Engineer: The target is a hemerythrin-like domain-containing protein from Actinomycetes.

Target sequence: MADIIDLIYADHDWLRRQFFRLDDAQSAEDLAAIWDALGTRLDAHADAEETVFYPALLKHGGREDPGNPEGDPEDETEDAITDHNAIRDAVRESRRHQPGSEKWFEAVNKARSENGSHLDEEEREAMPDFIKSASLELRHELGMKWLRFYAEHDTSRGIDTADKDSDEYIDKHS

Starting minibinder sequence: MSLQERFKKKYAKDRAFDMFDYYYDRNGPEAIDIVYEKIGDAEVMRKIIEEFPDDIRDEVLEYLRR

A model of the two together, with the target as the first chain:
Amino acid sequence: MADIIDLIYADHDWLRRQFFRLDDAQSAEDLAAIWDALGTRLDAHADAEETVFYPALLKHGGREDPGNPEGDPEDETEDAITDHNAIRDAVRESRRHQPGSEKWFEAVNKARSENGSHLDEEEREAMPDFIKSASLELRHELGMKWLRFYAEHDTSRGIDTADKDSDEYIDKHS
Amino acid sequence: MSLQERFKKKYAKDRAFDMFDYYYDRNGPEAIDIVYEKIGDAEVMRKIIEEFPDDIRDEVLEYLRR
């Protein structure tokens, strides 16, 4: 069963793993390839949260819960938008410079720092607050919206979905 | 030191936090050893431990005492 909380965590894990790969890259070509994929997902992830998650947090967050007086969906959303803007700005700046150059590393590491803080705060504050206040049914509905968001904004255009003859395929690539 | 290595050192604390968050979900407090092996800087490890939420820091410190 789809659950927006699980899907956000899956993106967070994927994002963290790409920064690990970036740290281990051996060439400017590898840096560029990893960052192109990572920067694209950073932008998509922020937009998915702004489209699906944060509107629901504002509507269904537990800010009036006496057991969680620090829960404040408006503050959490304001912080998230500020963080997303900084991350998007850093990704955009990185694209103005050659991969592996000093200015490129400055922008990439700005994005890394802003993203790291953002993921940590989100996982400690907004996501637990939503878990406390939202039903499993609502989390499932949002999970389906999250999946639809990515399907509508998927960069899989140009994927060949035609049926293939296996013998012809093998012959062509032999 | 290469340019990439200079930036890895400059952002070592951020790298360590991200690694801990990732490995802690999988390994619990043993994540601190995994991160230390990858970061290799005791000062950085001390700094991130000081900044953990109280419950996570206590769990990690208890693990390290064993």
């Amino acid at each position: 069963m789809a659950d927006i909380i699980d899907l956000i965590y899956a993106d967070h894990d994927w994002l963290r793993r790409q920064f690990f790969r970036l740290d281990d890259a051996q060439s400017a070509e590898d840096l560029a390839a990893i960052w192109d994929a990572l920067g694209t997902r950073l932008d998509a992830h922020a937009d998915a949260e702004e489209t699906v998650f944060y509107p629901a947090l504002l509507k269904h967050g537990g800010r009036e819960d006496p057991g969680n007086p620090e829960g404040d969906p408006e503050d959490e959303t304001e912080d998230a938008i500020t963080d997303h803007n900084a991350i998007r700005d850093a990704v955009r700046e990185s694209r103005r410079h050659q991969p592996g150059s000093e200015k490129w590393f400055e922008a990439v590491n700005k994005a890394r720092s802003e993203n790291g803080s953002h993921l940590d705060e989100e996982e400690r504050e907004a996501m637990p607050d939503f878990i406390k206040s939202a039903s499993l049914e609502l989390r499932h509905e949002l999970g389906m919206k999250w999946l639809r968001f990515y399907a509508e904004h998927d960069t899989s255009r140009g994927i060949d979905t035609a049926d293939k003859d296996s013998d012809e395929y093998i012959d062509k690539h032999s | 030191m290469s340019l990439q290595e200079r930036f890895k050192k400059k952002y070592a604390k951020d790298r360590a936090f991200d690694m801990f968050d990732y490995y802690y979900d999988r390994n619990g407090p043993e994540a601190i050893d995994i991160v230390y092996e990858k970061i290799g800087d005791a000062e950085v490890m001390r700094k991130i431990i000081e900044e953990f939420p109280d419950d996570i820091r206590d769990e990690v410190l208890e693990y390290l005492r064993r």

Analyst: All the structures and binding effects we discuss are computed predictions, and none is a measurement.

Engineer: In which direction does the binder edit Y11R push binding?

Analyst: Sharply downward, by prediction. Y11, in the binder's first helix, rests against the target's N109, and with arginine there no reliable binding pose emerges. A flexible, charged chain may be a poor substitute for the ring. The starting design remains the parent, the best so far and the base for further edits.

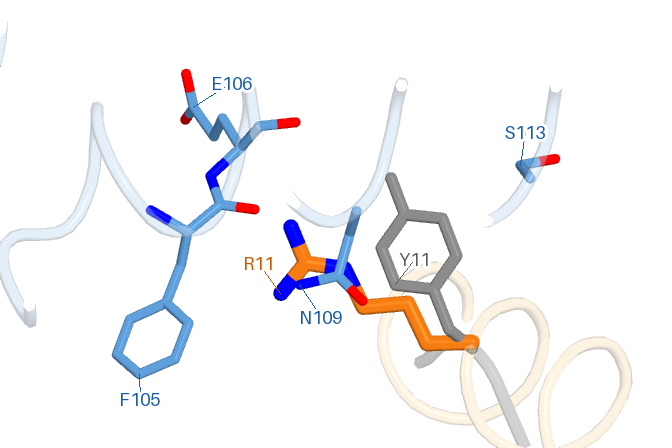
Y11R near target residues F105, E106, N109 and S113, with the old side chain gray, the new one orange and the target's residues blue. The close-ups each come from a single predicted structure, whose polar contacts are dashed; only those that persist from model to model count as bonds in the text.

Engineer: Is binding lost with K8G?

Analyst: Yes, predicted binding declines steeply. K8, also in the first helix, lies against the target's D23 and hydrogen bonds to its backbone. The mutant cannot be placed with confidence. Glycine has no side chain to supply those contacts and may also loosen the helix.

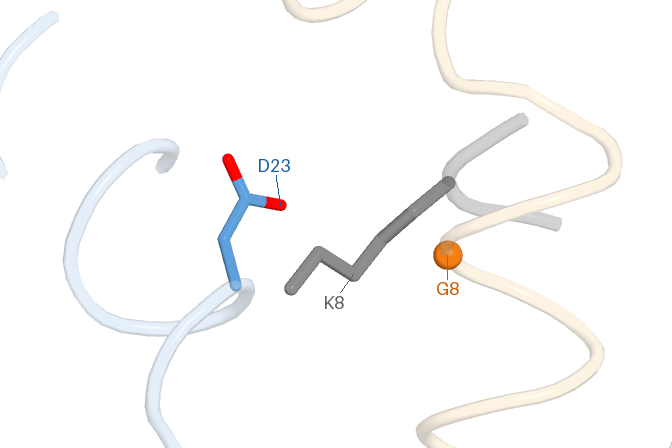
K8G beside the target's D23.

Engineer: Is binding preserved, improved or reduced following R6T with D21S?

Analyst: Improved in the prediction, so this mutant becomes the parent. In the first helix, R6T gives up a salt bridge to the target's E102. D21S gives up one to the target's R16, but replaces a like-charge approach to its D120 with a hydrogen bond. Elsewhere, binder D55 gains a salt bridge to target R124, while binder R26 nears the similarly charged target R17. Relief of repulsion at D120 may help, though neither edit can be credited alone.

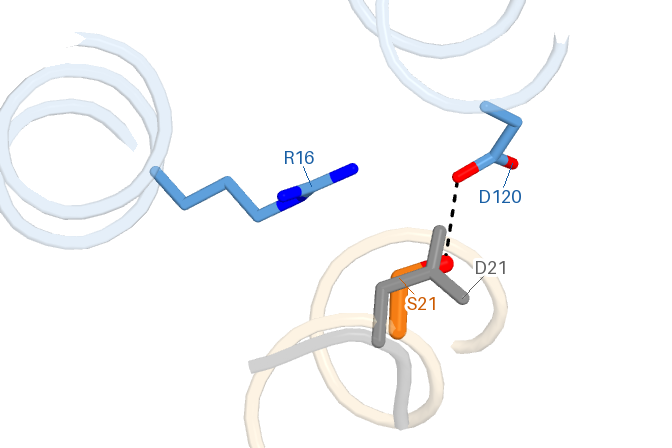
D21S with the target's R16 and D120.

Engineer: Suppose Y11G is introduced. What happens to binding?

Analyst: It is expected to weaken greatly. The ring that meets the target's N109 is gone, and no convincing pose remains. Since arginine also fares badly here, losing the tyrosine looks like the shared problem.

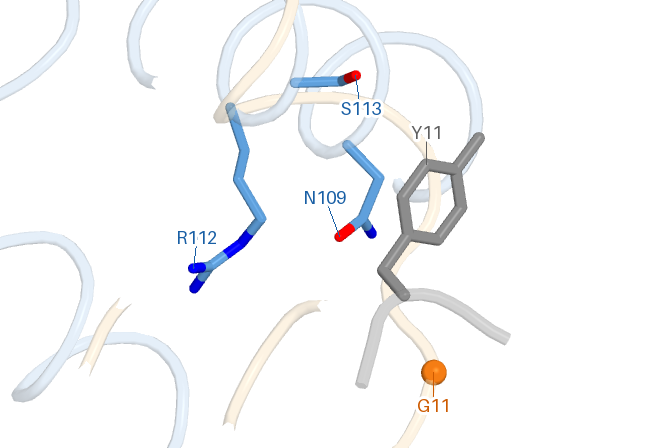
Y11G near the target's N109, R112 and S113.

Engineer: Will the target be bound less tightly after I56Y?

Analyst: Yes, less tightly, as modelled. I56, in the binder's fourth helix, only grazes the target's R124. Tyrosine settles against that arginine and hydrogen bonds to the target's D120, which binder F17 now touches too. However, binder S21 loses its hydrogen bond to D120, so the new contacts may not repay what they displace.

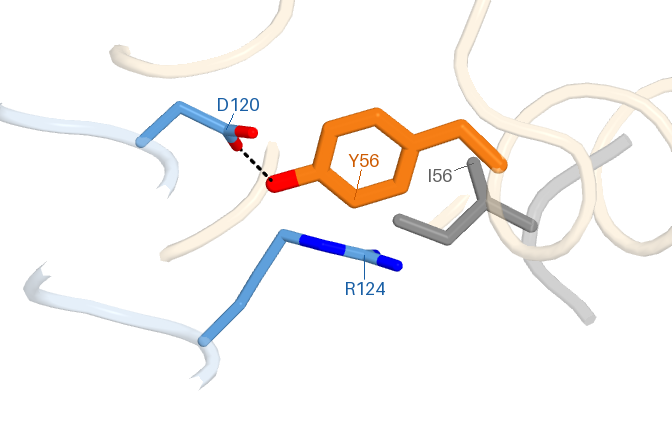
I56Y with the target's D120 and R124.

Engineer: Pick the word for binding with F7Y and S21R together: stronger or weaker?

Analyst: Weaker, by a wide predicted margin. In the first helix, F7 lies against the target's E102, F105 and E106. Tyrosine keeps F105 but hydrogen bonds to the target's D23 and R112, and binder L3 loses E102 and F105. Arginine at 21 forms salt bridges with the target's D120 and E123, yet sits beside its positive R16. Disturbed packing or repulsion could each contribute.

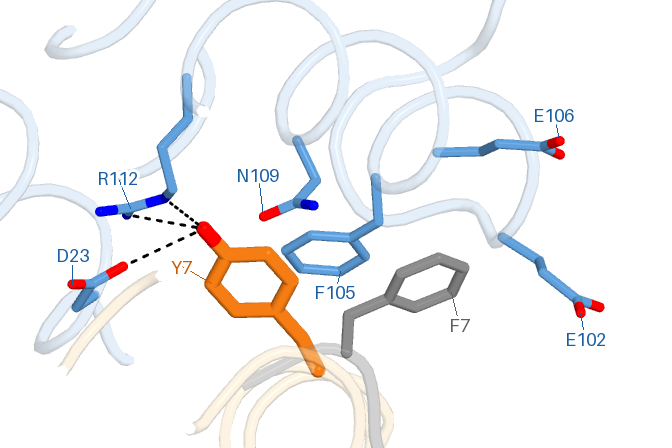
F7Y among the target's D23, E102, F105, E106, N109 and R112.

Engineer: Which way do K8H and R15A together push binding?

Analyst: Far downward in the prediction, with no dependable pose. In the parent, both first-helix residues hold the target's D23: K8 bonds to its backbone, and R15 forms a salt bridge with it while also leaning on the target's R112. Alanine and a mostly neutral histidine probably cannot keep that grip.

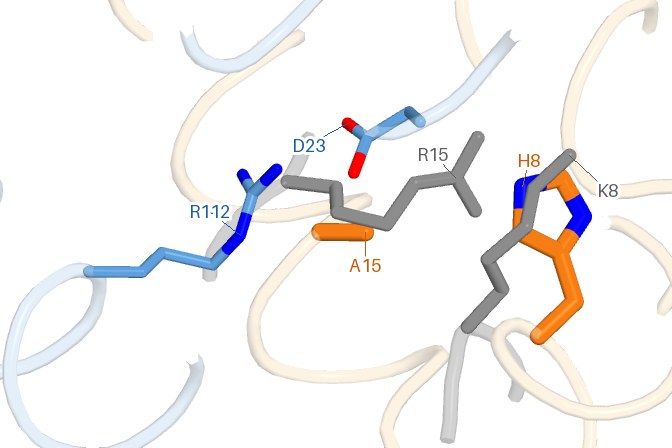
R15A and K8H with the target's D23 and R112.

Engineer: Is binding lost with F7K plus Y11E?

Analyst: Yes, computed binding falls heavily, and the binder's placement becomes uncertain. The parent's two rings cover the target's E102, F105, E106 and N109. Although much of that surface is polar, it seems to suit broad aromatic faces better than these charged chains.

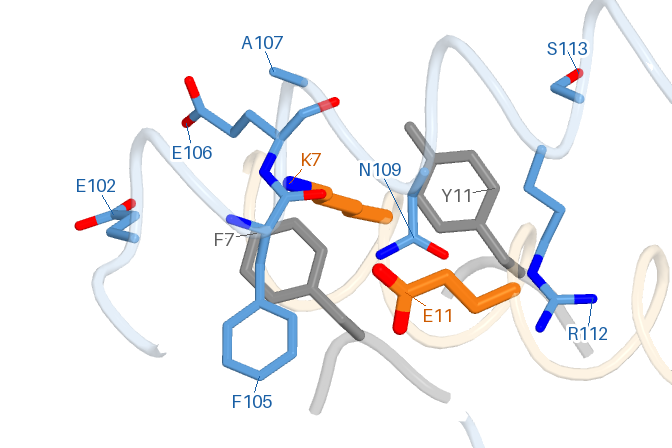
F7K and Y11E near the target's E102, F105, E106 and N109.

Engineer: Does Q4M preserve, improve or reduce binding?

Analyst: It greatly reduces predicted binding. Q4, early in the first helix, hydrogen bonds to the target's backbone at L22, D23 and A25 and touches its F105. Methionine instead rests on the target's A25, Q26, S27 and L31, while binder L3 and F7 lose some packing. With no amide to make those bonds, it probably anchors this end of the helix less well.

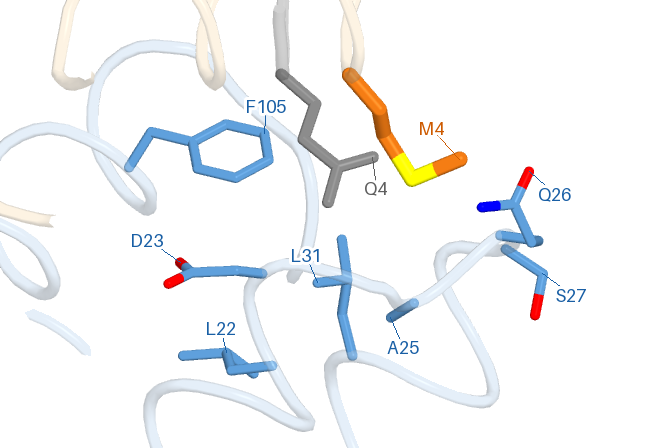
Q4M among the target's L22, D23, A25, Q26, S27, L31 and F105.

Engineer: Suppose the binder carries D25R. What happens then?

Analyst: Binding is predicted to improve, and this mutant becomes the parent, keeping R6T and D21S. D25, late in the first helix, has no lasting target contact, whereas arginine reaches the target's Y9. Its long chain and flat tip suit packing against a ring. Removing a negative charge may help too, since in the starting design D25 sits near the target's D13.

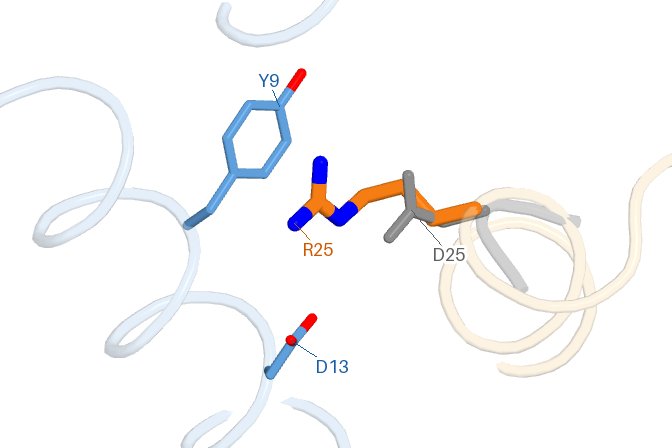
D25R with the target's Y9 and D13.

Engineer: Will the target be held less tightly after Q4M with R25V?

Analyst: Yes, far less tightly, by prediction. Methionine again forfeits the backbone hydrogen bonds, now touching only the target's L31. Valine loses the target's Y9 and just brushes its E123. Binder D18 gains a salt bridge to target R112, apparently without compensating. Q4M alone is very costly in the previous parent, so valine's share is unclear.

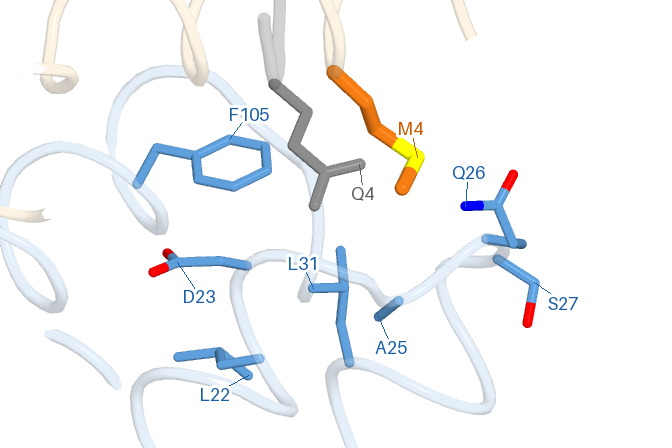
Q4M near the target's L22, D23, A25, L31 and F105.

Engineer: Stronger or weaker for the mutant with Y22A and D55G?

Analyst: Weaker, as computed. Y22, in the first helix, spreads across the target's D13, R16, R17 and F20, and alanine keeps only R16 and F20. D55G removes the fourth helix's salt bridge to the target's R124. Binder S21 and R26 also lose their bonds to target D120 and D13, respectively. Either edit could account for the decline.

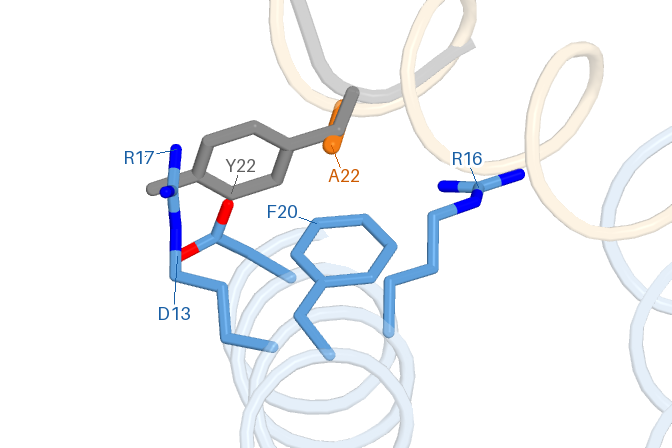
Y22A with the target's D13, R16, R17 and F20.

Engineer: In which direction does binding move with F7Q and R15L?

Analyst: Steeply downward in the prediction, and no trustworthy pose appears. Glutamine removes the ring beside the target's F105, and leucine cannot form R15's salt bridge to the target's D23. Both changes plausibly hurt, but their effects cannot be separated.

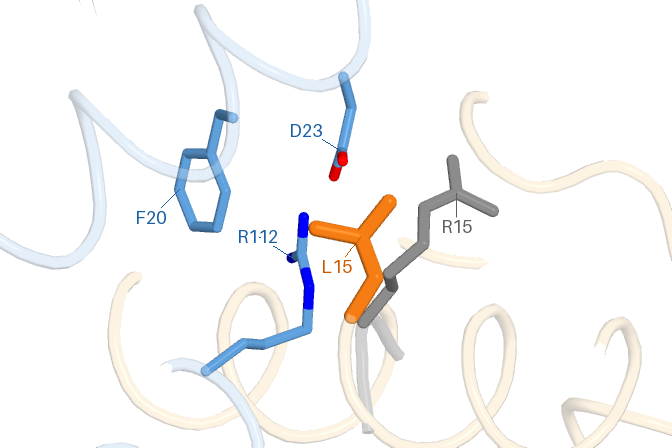
R15L near the target's F20, D23 and R112.

Engineer: Is any binding lost with R26K and P53L?

Analyst: Yes, modelled binding declines. Lysine keeps the first helix's salt bridge to the target's D13. In a binder loop, P53 rests on the target's R124; leucine does not, though binder F52 takes up a contact there. Binder S21 also loses its hydrogen bond, and binder R25 nears the target's positive R16. Replacing the rigid proline may shift the fit, but lysine could share the blame.

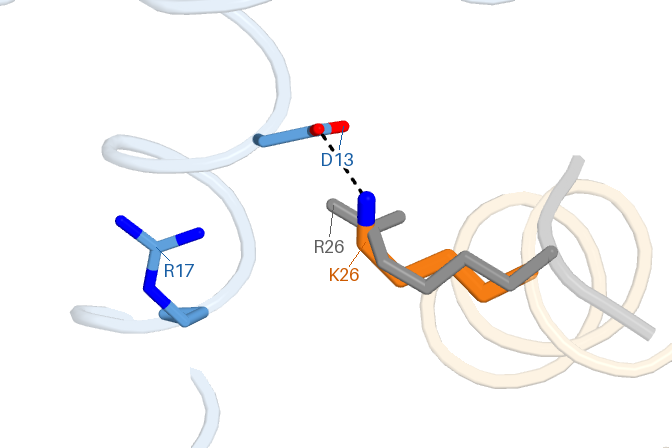
R26K with the target's D13 and R17.

Engineer: Following Y11S, is binding preserved, improved or reduced?

Analyst: Reduced severely, by prediction. Serine only skims the target's N109 and R112. Binder Q4 loses its bond to the backbone of target L22, and binder S21 its bond to target D120. A hydroxyl on a short chain seems unable to replace tyrosine, which fits the arginine and glycine results in pointing to the ring.

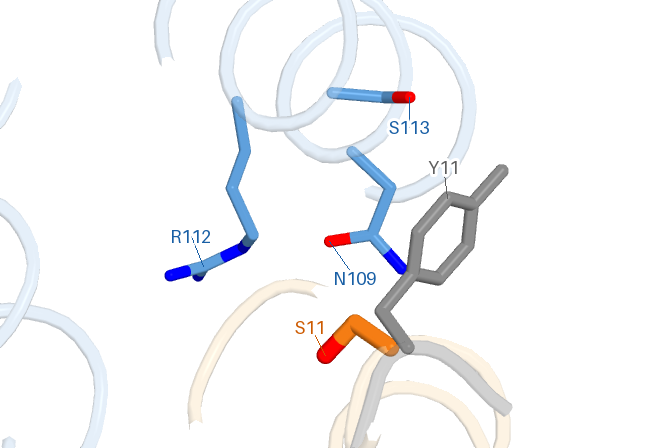
Y11S with the target's N109, R112 and S113.

Engineer: Suppose D18L and R26N go in together. What becomes of binding?

Analyst: It is expected to weaken a great deal. In the parent's first helix, D18 sits near the target's like-charged D120, and R26 forms a salt bridge with the target's D13. Neither replacement keeps a steady contact, and binder D14 stops packing against target S113. The lost bridge may matter, but these contacts do not fully explain so large a drop.

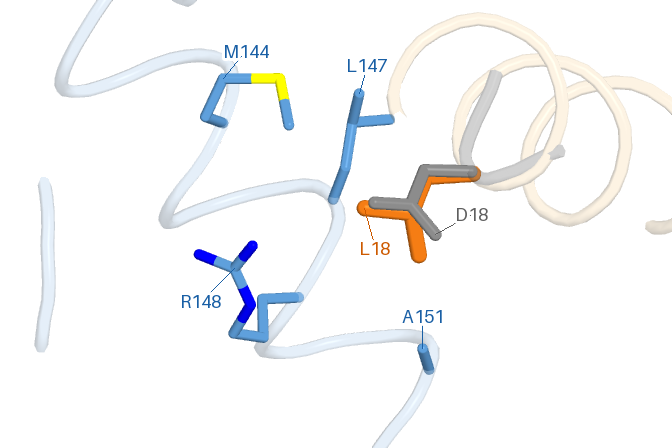
D18L, with the old binder laid onto the new pose and the target's M144, L147, R148 and A151 drawn.

Engineer: Will the target be bound less tightly after F7A and D55E?

Analyst: Yes, much less tightly, as modelled. Alanine keeps the target's F105 but not its E102 or E106, and binder L3 loses E102 as well. Glutamate at 55 retains the charge yet loses the salt bridge to the target's R124, and binder S21's hydrogen bond goes too. The missing ring is a plausible cause, though it is not isolated.

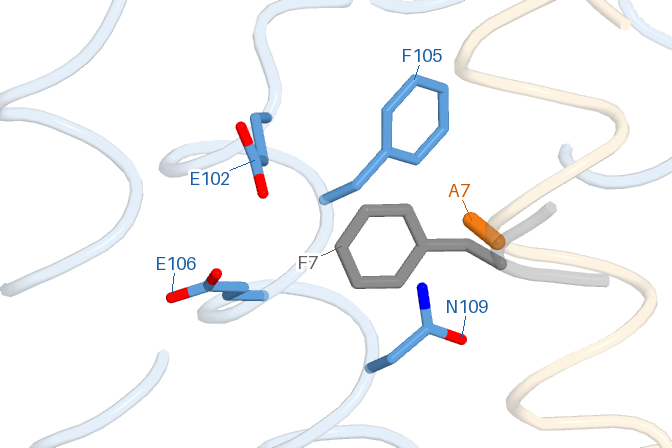
F7A with the target's E102, F105, E106 and N109.

Engineer: Which design comes out best overall?

Analyst: The one carrying R6T, D21S and D25R. Its predicted binding ranks far above the starting design's, and its interface is modelled with confidence.

Final sequence: MSLQETFKKKYAKDRAFDMFSYYYRRNGPEAIDIVYEKIGDAEVMRKIIEEFPDDIRDEVLEYLRR

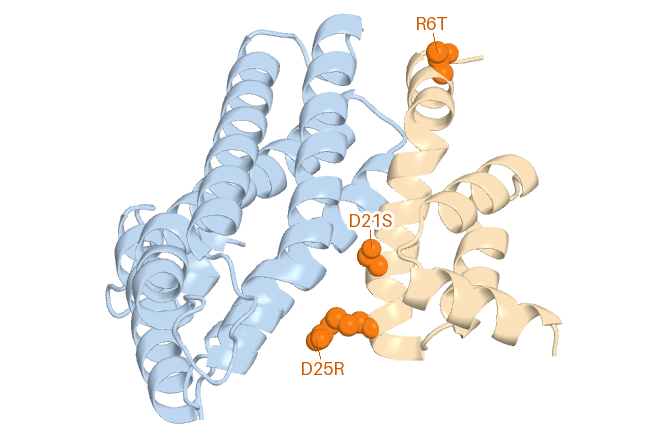
The whole final complex, with the target pale blue, the binder pale orange and the side chains changed by R6T, D21S and D25R as orange spheres.

Engineer: What does this target want from a binder?

Analyst: The predictions favor an interface carried mainly by the binder's first helix. Single edits support glutamine at 4 for bonding to the target's backbone, lysine at 8 against the target's D23, tyrosine at 11 on its N109, and arginine at 25 reaching its Y9.

Paired edits give more tentative support to phenylalanine at 7 on the target's F105, arginine at 15 for its D23, a small hydrogen-bonding residue at 21 beside its D120, a large ring at 22 across its D13, R16, R17 and F20, and a positive charge at 26 for D13. Outside that helix, binder P53 and D55 hold the target's R124.

The predictions argue against replacing the rings with small or charged residues, trading backbone hydrogen bonds for greasy contact, and adding bulk, as at binder position 56, where new contacts come at the expense of existing ones.